Side-chain replacements in a nanobody designed against Imm1

The target was the immunity protein Imm1 from Thermoactinomycetaceae.

Target sequence: MKWELCLERIDYVETLPTWERVYEVIKQMDGKKLTNFSLDPLNGEGASLLCGGGDLIDGERRYKVEYFNEEDGSGYYLINPEEPEDKEYELTIQVSDVQPAKYCVKQEDVIKAFEYFYKTGQRNPELQWEEY

Starting nanobody (numbered sequentially, not by an antibody scheme): EVQLVESGGGLVKPGGSLRLSCAASGRTFSRATMAWFRQAPGKEREFVSAINGGGNTLYADSVKGRFTISRDNAKNSLYLQMNSLRAEDTAVYYCAAIRRMIFSTRSFKYKYWGQGTLVTVSS

All structures and binding outcomes here were computed, and none was checked by experiment.

Trial 1. Replacing R with L at position 100, in the binder's CDR3, decreased predicted affinity. The arginine had formed salt bridges with target D40 and E66 while resting against F68. Leucine could offer a hydrophobic surface but nothing to the acids, which may be why the variant could not be placed reliably. The starting design remained the parent.

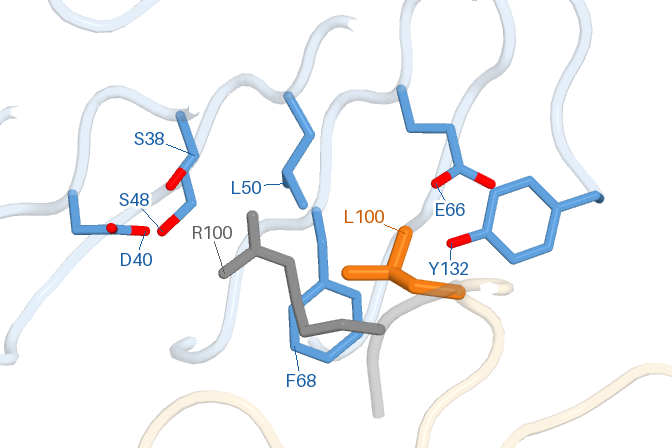
R to L at binder position 100 near target D40, E66 and F68, with the old side chain gray, the new one orange and target residues blue. These views use one predicted model apiece and draw its polar contacts as dashes; the text goes by what most predictions agree on, which may be fewer bonds.

Trial 2. M to Q at position 101 and K to A at position 111, both in CDR3, made a poorer predicted binder. Binder M101 had lain against target L50, K64 and E66, and binder K111 against target E70. The pair removed hydrophobic surface and a positive charge near an acid, but with no dependable model of the complex, neither loss could be singled out.

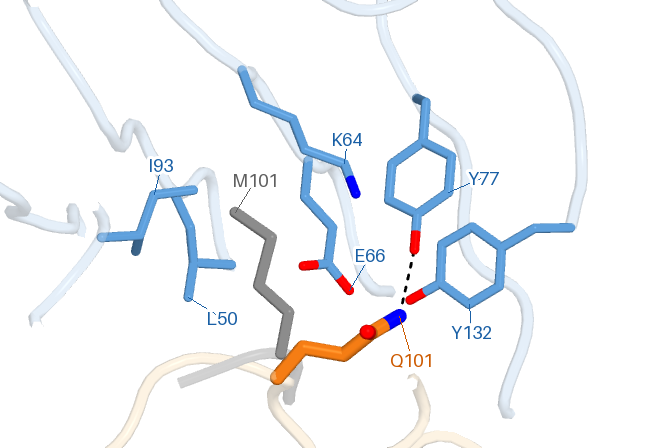
M to Q at binder position 101, with target L50, K64, E66 and Y77.

Trial 3. With R to Y at position 31, R to H at 100, F to Y at 103 and R to V at 106, computed binding went down. In the parent, R31 of CDR1 touched target Y132, F103 met target Q94 and V95, and R100 and R106 lay by target acids. The variant's placement was uncertain. Stripping arginines from loops facing an acidic surface was a plausible cause.

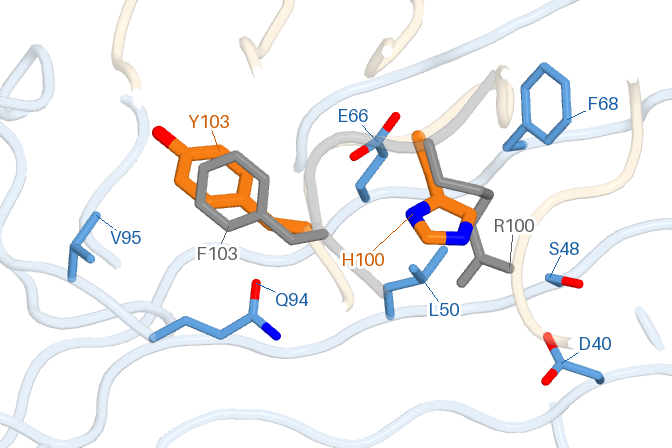
R to H at binder position 100 and F to Y at 103, with target D40, E66, Q94 and V95.

Trial 4. M to I at position 101 with K to Q at position 109 was predicted to be severely damaging. Binder M101 had a backbone hydrogen bond to target E66, and binder K109 touched target I10. Isoleucine branches close to the backbone and may have fitted less easily than flexible methionine, although the lysine was lost too and no clear binding mode emerged.

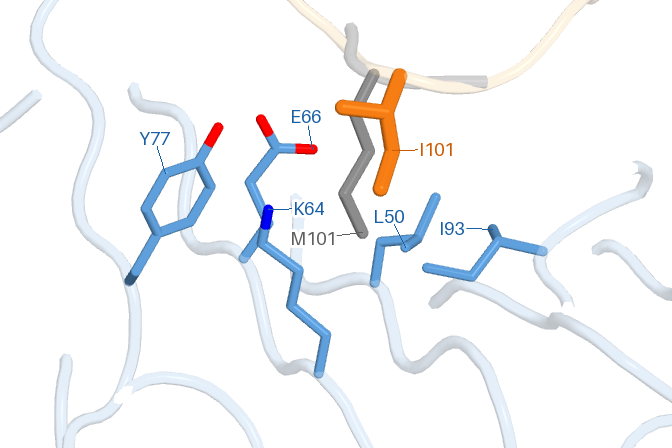
M to I at binder position 101, with target L50, K64, E66 and I93.

Trial 5. A to Y at position 32, in CDR1, increased predicted affinity, and this design became the parent. Neither residue made lasting contact with the target, so direct contacts did not explain the gain. Elsewhere, binder R99 came against target S74 and binder R100 gained a hydrogen bond to target S38, suggesting that the larger side chain influenced how CDR3 sat.

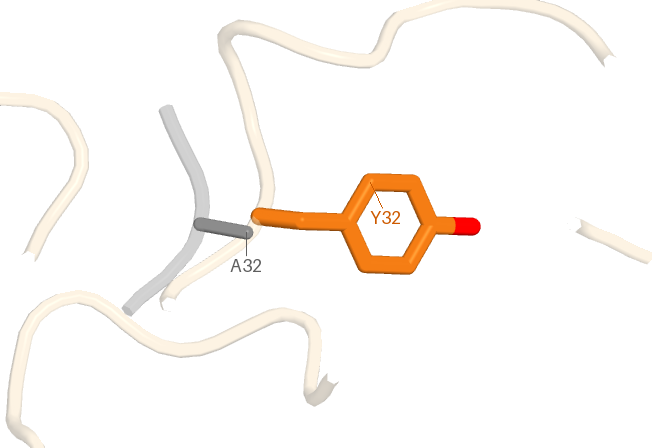
A to Y at binder position 32, with no target residue near enough to be drawn.

Trial 6. R to S at position 99, M to Q at 101, I to F at 102 and F to I at 103 together gave a better predicted binder, and all were kept. The nanobody shifted on the target. Binder S99 traded the arginine's contacts with target G73 and S74 for hydrogen bonds to E70 and Y132. Binder Q101 kept its backbone bond to target E66 but now lay against Y77 and Y132. Where I102 had touched target L50 and Q94, F102 spread over target L50, C51, G52, K64, E66 and I93, taking over much of the methionine's former patch. Binder I103 retained the backbone bond to target Q94, and binder R100 gained a salt bridge to target E8. A broad ring seemed suited to that patch, but credit belonged to the set. Q101 had also been part of the poorer design in trial 2, so its neighbours may have mattered.

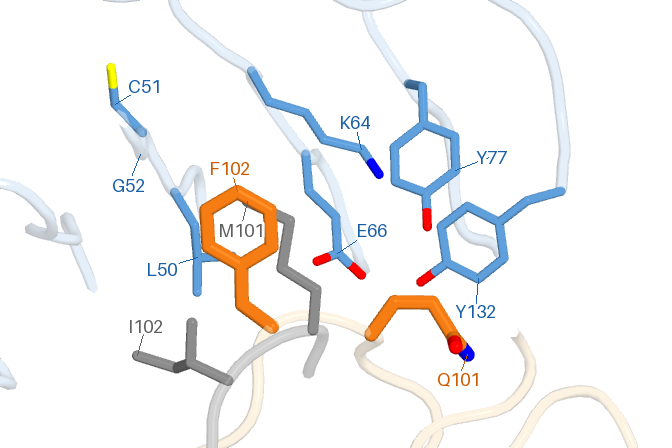
I to F at binder position 102 and M to Q at 101, with target L50, C51, G52, E66, Y77 and Y132.

Trial 7. Predicted affinity decreased sharply with S to A at position 99, R to K at 100, F to V at 102 and Y to D at 112. Binder S99 and Y112 had both hydrogen bonded to target E70. The replacements removed their hydroxyls, introduced a negative charge near that acid and shrank the side chain covering target L50. Any of these could have contributed, and the complex was not modelled convincingly.

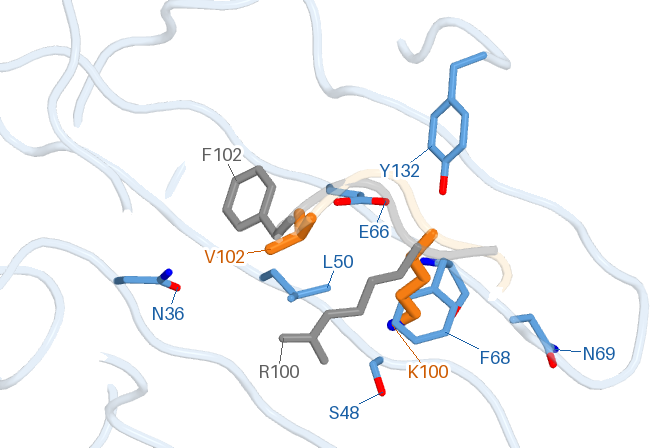
F to V at binder position 102 and R to K at 100, laid onto the parent's pose near target L50, E66 and F68.

Trial 8. N to I at position 56, R to K at 100, Q to Y at 101 and F to L at 102 produced a much poorer predicted binder. Isoleucine could not reproduce the hydrogen bond from N56, in CDR2, to target D97. The other replacements reshaped the stretch of CDR3 lying over target L50, E66 and F68. Without a trustworthy placement, their effects could not be separated.

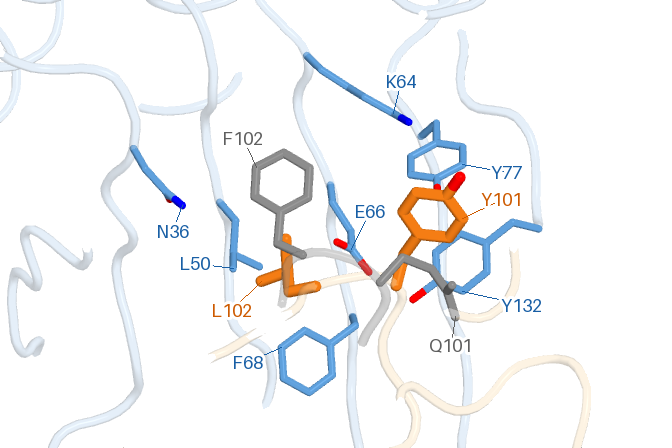
F to L at binder position 102 and Q to Y at 101, laid onto the parent's pose near target L50, E66, Y77 and Y132.

Trial 9. S to R at position 99, F to I at 102, I to F at 103 and K to A at 111 sent computed binding far down. This restored starting residues around binder Q101 and removed the lysine touching target E70, leaving no well-defined complex. As in trial 2, Q101 and A111 were combined with the original loop residues, and that combination again fared poorly.

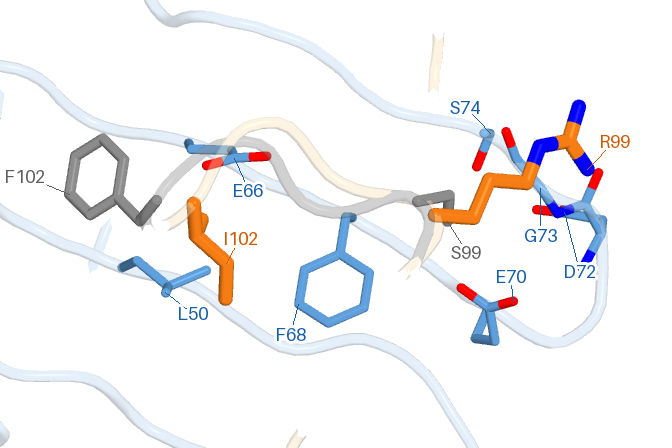
F to I at binder position 102 and S to R at 99, laid onto the parent's pose near target L50, E66, F68 and E70.

Trial 10. F to R at position 102, on its own, greatly decreased predicted affinity. The phenylalanine had covered the patch around target L50, G52 and I93, and the arginine variant found no reliable orientation. Despite the target's many acids, this spot was probably too hydrophobic, and too near target K64, for a positive charge.

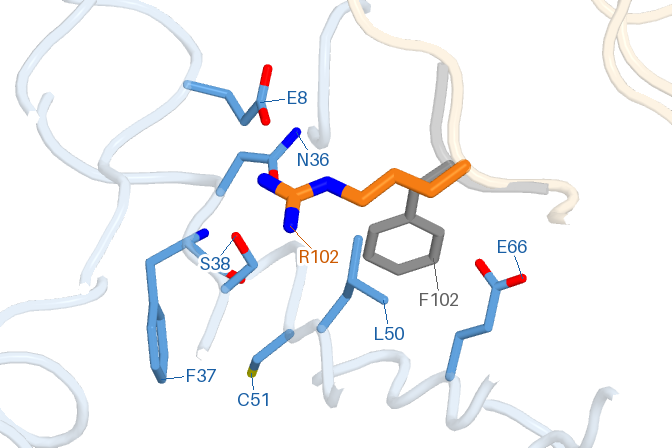
F to R at binder position 102, laid onto the parent's pose near target E8, L50, C51 and E66.

Trial 11. F to Y at position 102 was predicted to be highly damaging. Only a hydroxyl was added to the ring that had lain against target L50, C51 and G52, yet the binding mode became uncertain. The likeliest reading was that the ring's tip had no spare room, or no partner for a buried polar group.

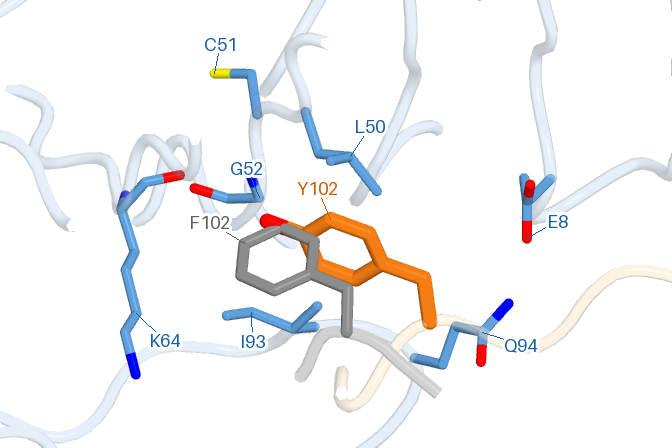
F to Y at binder position 102, with target L50, C51, G52, K64 and I93.

Trial 12. With R to K at position 31 and I to V at position 98, computed binding went up, and both were carried forward. Binder K31 preserved the arginine's salt bridge to target E131. Binder I98 had rested on target F68, whereas the shorter valine only grazed F68 and E70, and binder Y112 lost its hydrogen bond to target E70. These thinner contacts did not explain the improvement.

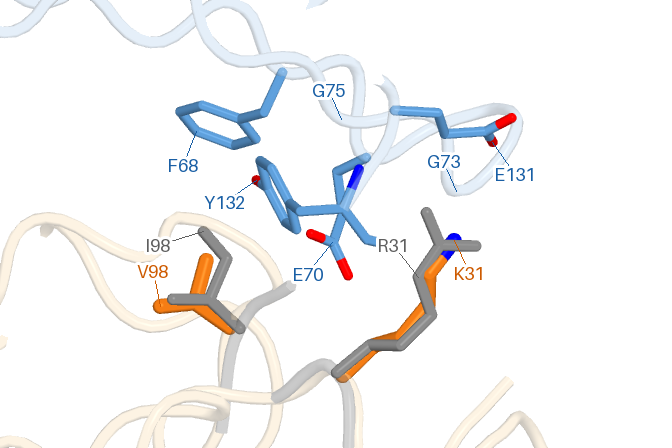
R to K at binder position 31 and I to V at 98, with target F68, E70, E131 and Y132.

Trial 13. K to L at position 31 plus S to V at position 99 made a far poorer predicted binder. Binder L31 lost the salt bridge to target E131 and found no stable contact in its place. Binder V99 touched target F68 and E70 but lacked the serine's hydrogen bonds to E70 and Y132. Polar anchoring thus disappeared at both sites, and either loss could have driven the result.

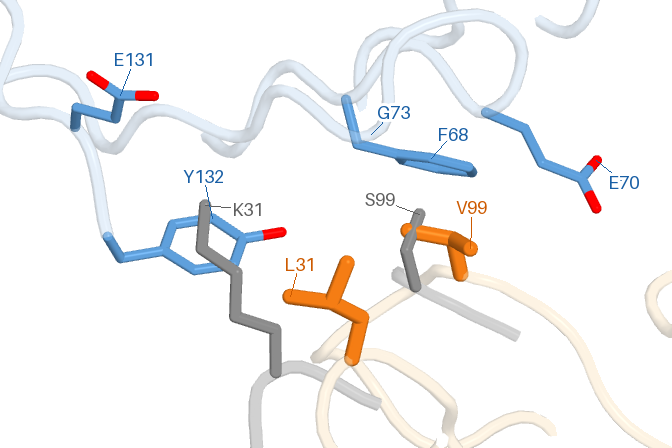
S to V at binder position 99 and K to L at 31, with target F68, E70, E131 and Y132.

Trial 14. Y to R at position 112, at the end of CDR3, lowered predicted affinity. Both side chains merely brushed target E70, so the added charge earned no salt bridge. Binder F108 and K109 picked up contacts with target V13, C6 and S38, which left the decline without a clear structural explanation.

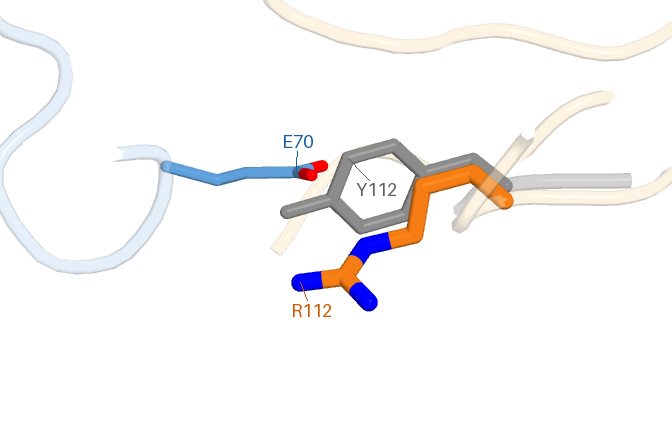
Y to R at binder position 112, beside target E70.

Trial 15. Computed binding went down steeply after S to H at position 104, in CDR3. Histidine kept the serine's hydrogen bond to target E8 and also pressed against E8 and L50, while binder R100 gained a salt bridge to target D40. The added contacts did not account for the drop, though a bulky ring may have crowded a site better suited to a small side chain.

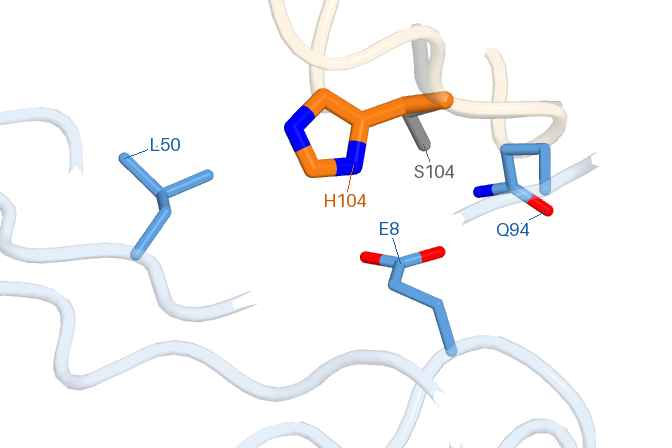
S to H at binder position 104, with target E8, L50 and Q94.

Trial 16. R to K at position 27, L to R at 58, I to T at 103 and K to D at 109 were together predicted to be very damaging. Binder R27 had no persistent contact, L58 and I103 both met target Q94, and binder K109 formed a salt bridge with target D40. Reversing that charge was an obvious suspect, but it was not tested alone and the variant's position was unresolved.

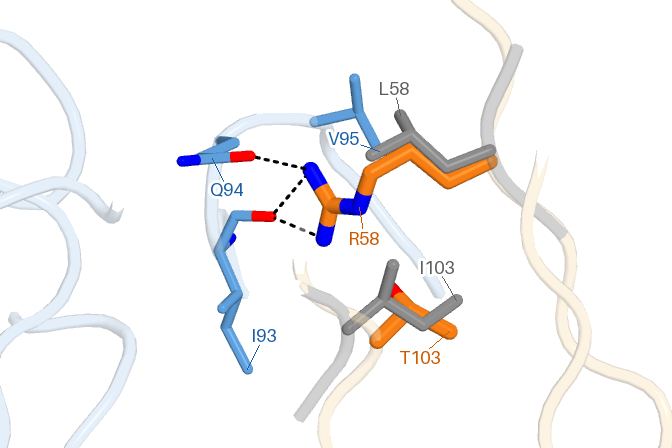
L to R at binder position 58 and I to T at 103, with target I93, Q94 and V95.

Trial 17. S to L at position 99 with F to N at position 108 increased predicted affinity, giving a new parent. Leucine gave up the serine's side-chain hydrogen bond but kept the backbone bonds to target E70 and Y132, and it settled against target F68, E70, G73 and S74. The hydroxyl was therefore dispensable here. Leucine branches farther out than the valine of trial 13, which may have let it add contact without disturbing the backbone. Position 108 made no sustained contact before or after, although an indirect contribution remained possible.

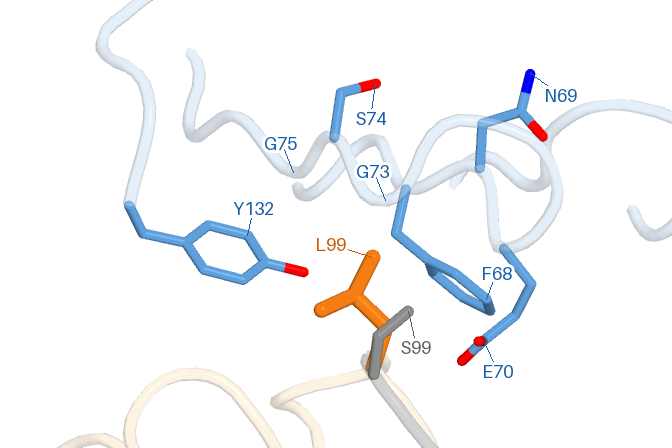
S to L at binder position 99, with target F68, E70, G73, S74 and Y132.

Trial 18. F to I at position 102 with S to T at position 104 was predicted to be tolerated, with essentially no change, so the parent was retained. Binder I102 covered less of the target but still met L50 and kept its backbone bond to E66, while binder T104 preserved the hydrogen bond to target E8. Contacts elsewhere rearranged, and a new salt bridge from binder R27 to target E70 may have offset the losses. In this setting, position 102 did not require an aromatic ring.

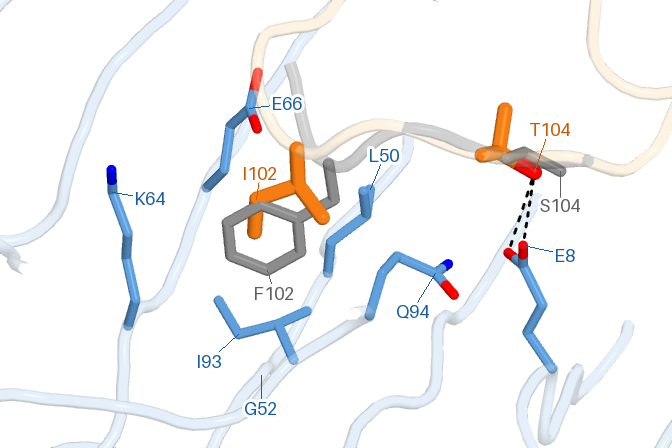
F to I at binder position 102 and S to T at 104, with target E8, L50, G52 and E66.

The best design came from trial 17. It was a far better predicted binder than the start, with a confidently modelled interface, and it carried K31, Y32, V98, L99, Q101, F102, I103 and N108.

Final sequence: EVQLVESGGGLVKPGGSLRLSCAASGRTFSKYTMAWFRQAPGKEREFVSAINGGGNTLYADSVKGRFTISRDNAKNSLYLQMNSLRAEDTAVYYCAAVLRQFISTRSNKYKYWGQGTLVTVSS

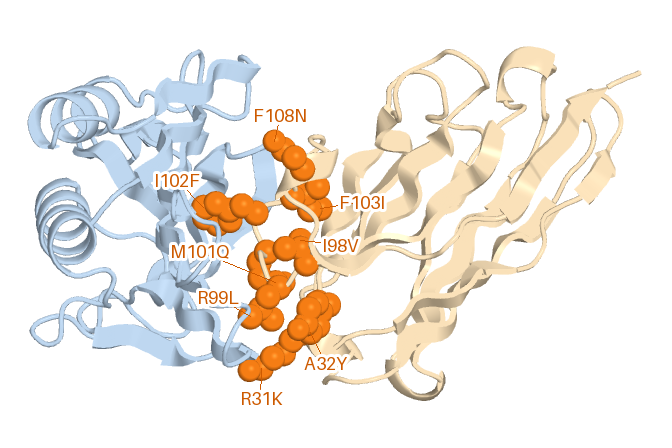
The whole final complex, with the target pale blue, the binder pale orange and side chains that differ from the start as orange spheres.

The predictions favored an interface carried by binder positions 99 to 106 in CDR3, held by backbone hydrogen bonds to target E8, E66, E70, Q94 and Y132. At its centre, position 102 called for a nonpolar side chain over target L50: phenylalanine, or isoleucine in a suitable loop. The preferred loop also had leucine at 99 against target F68, glutamine at 101 against target Y77 and Y132, and isoleucine at 103, although each arrived with other replacements. Position 104 suited a small hydroxyl-bearing residue facing target E8.

Around that core, the models favored positive charges that actually reached target acids: binder K31 with target E131, R100 with target E8, R106 with target D11, and K109 with target E4 and D40. The clearest things to avoid, each tested alone, were arginine or tyrosine at 102, histidine at 104, leucine at 100 and arginine at 112. Combinations that removed or reversed the charge at 31, 106, 109 or 111 also lowered predicted affinity, so those positions appeared best left basic.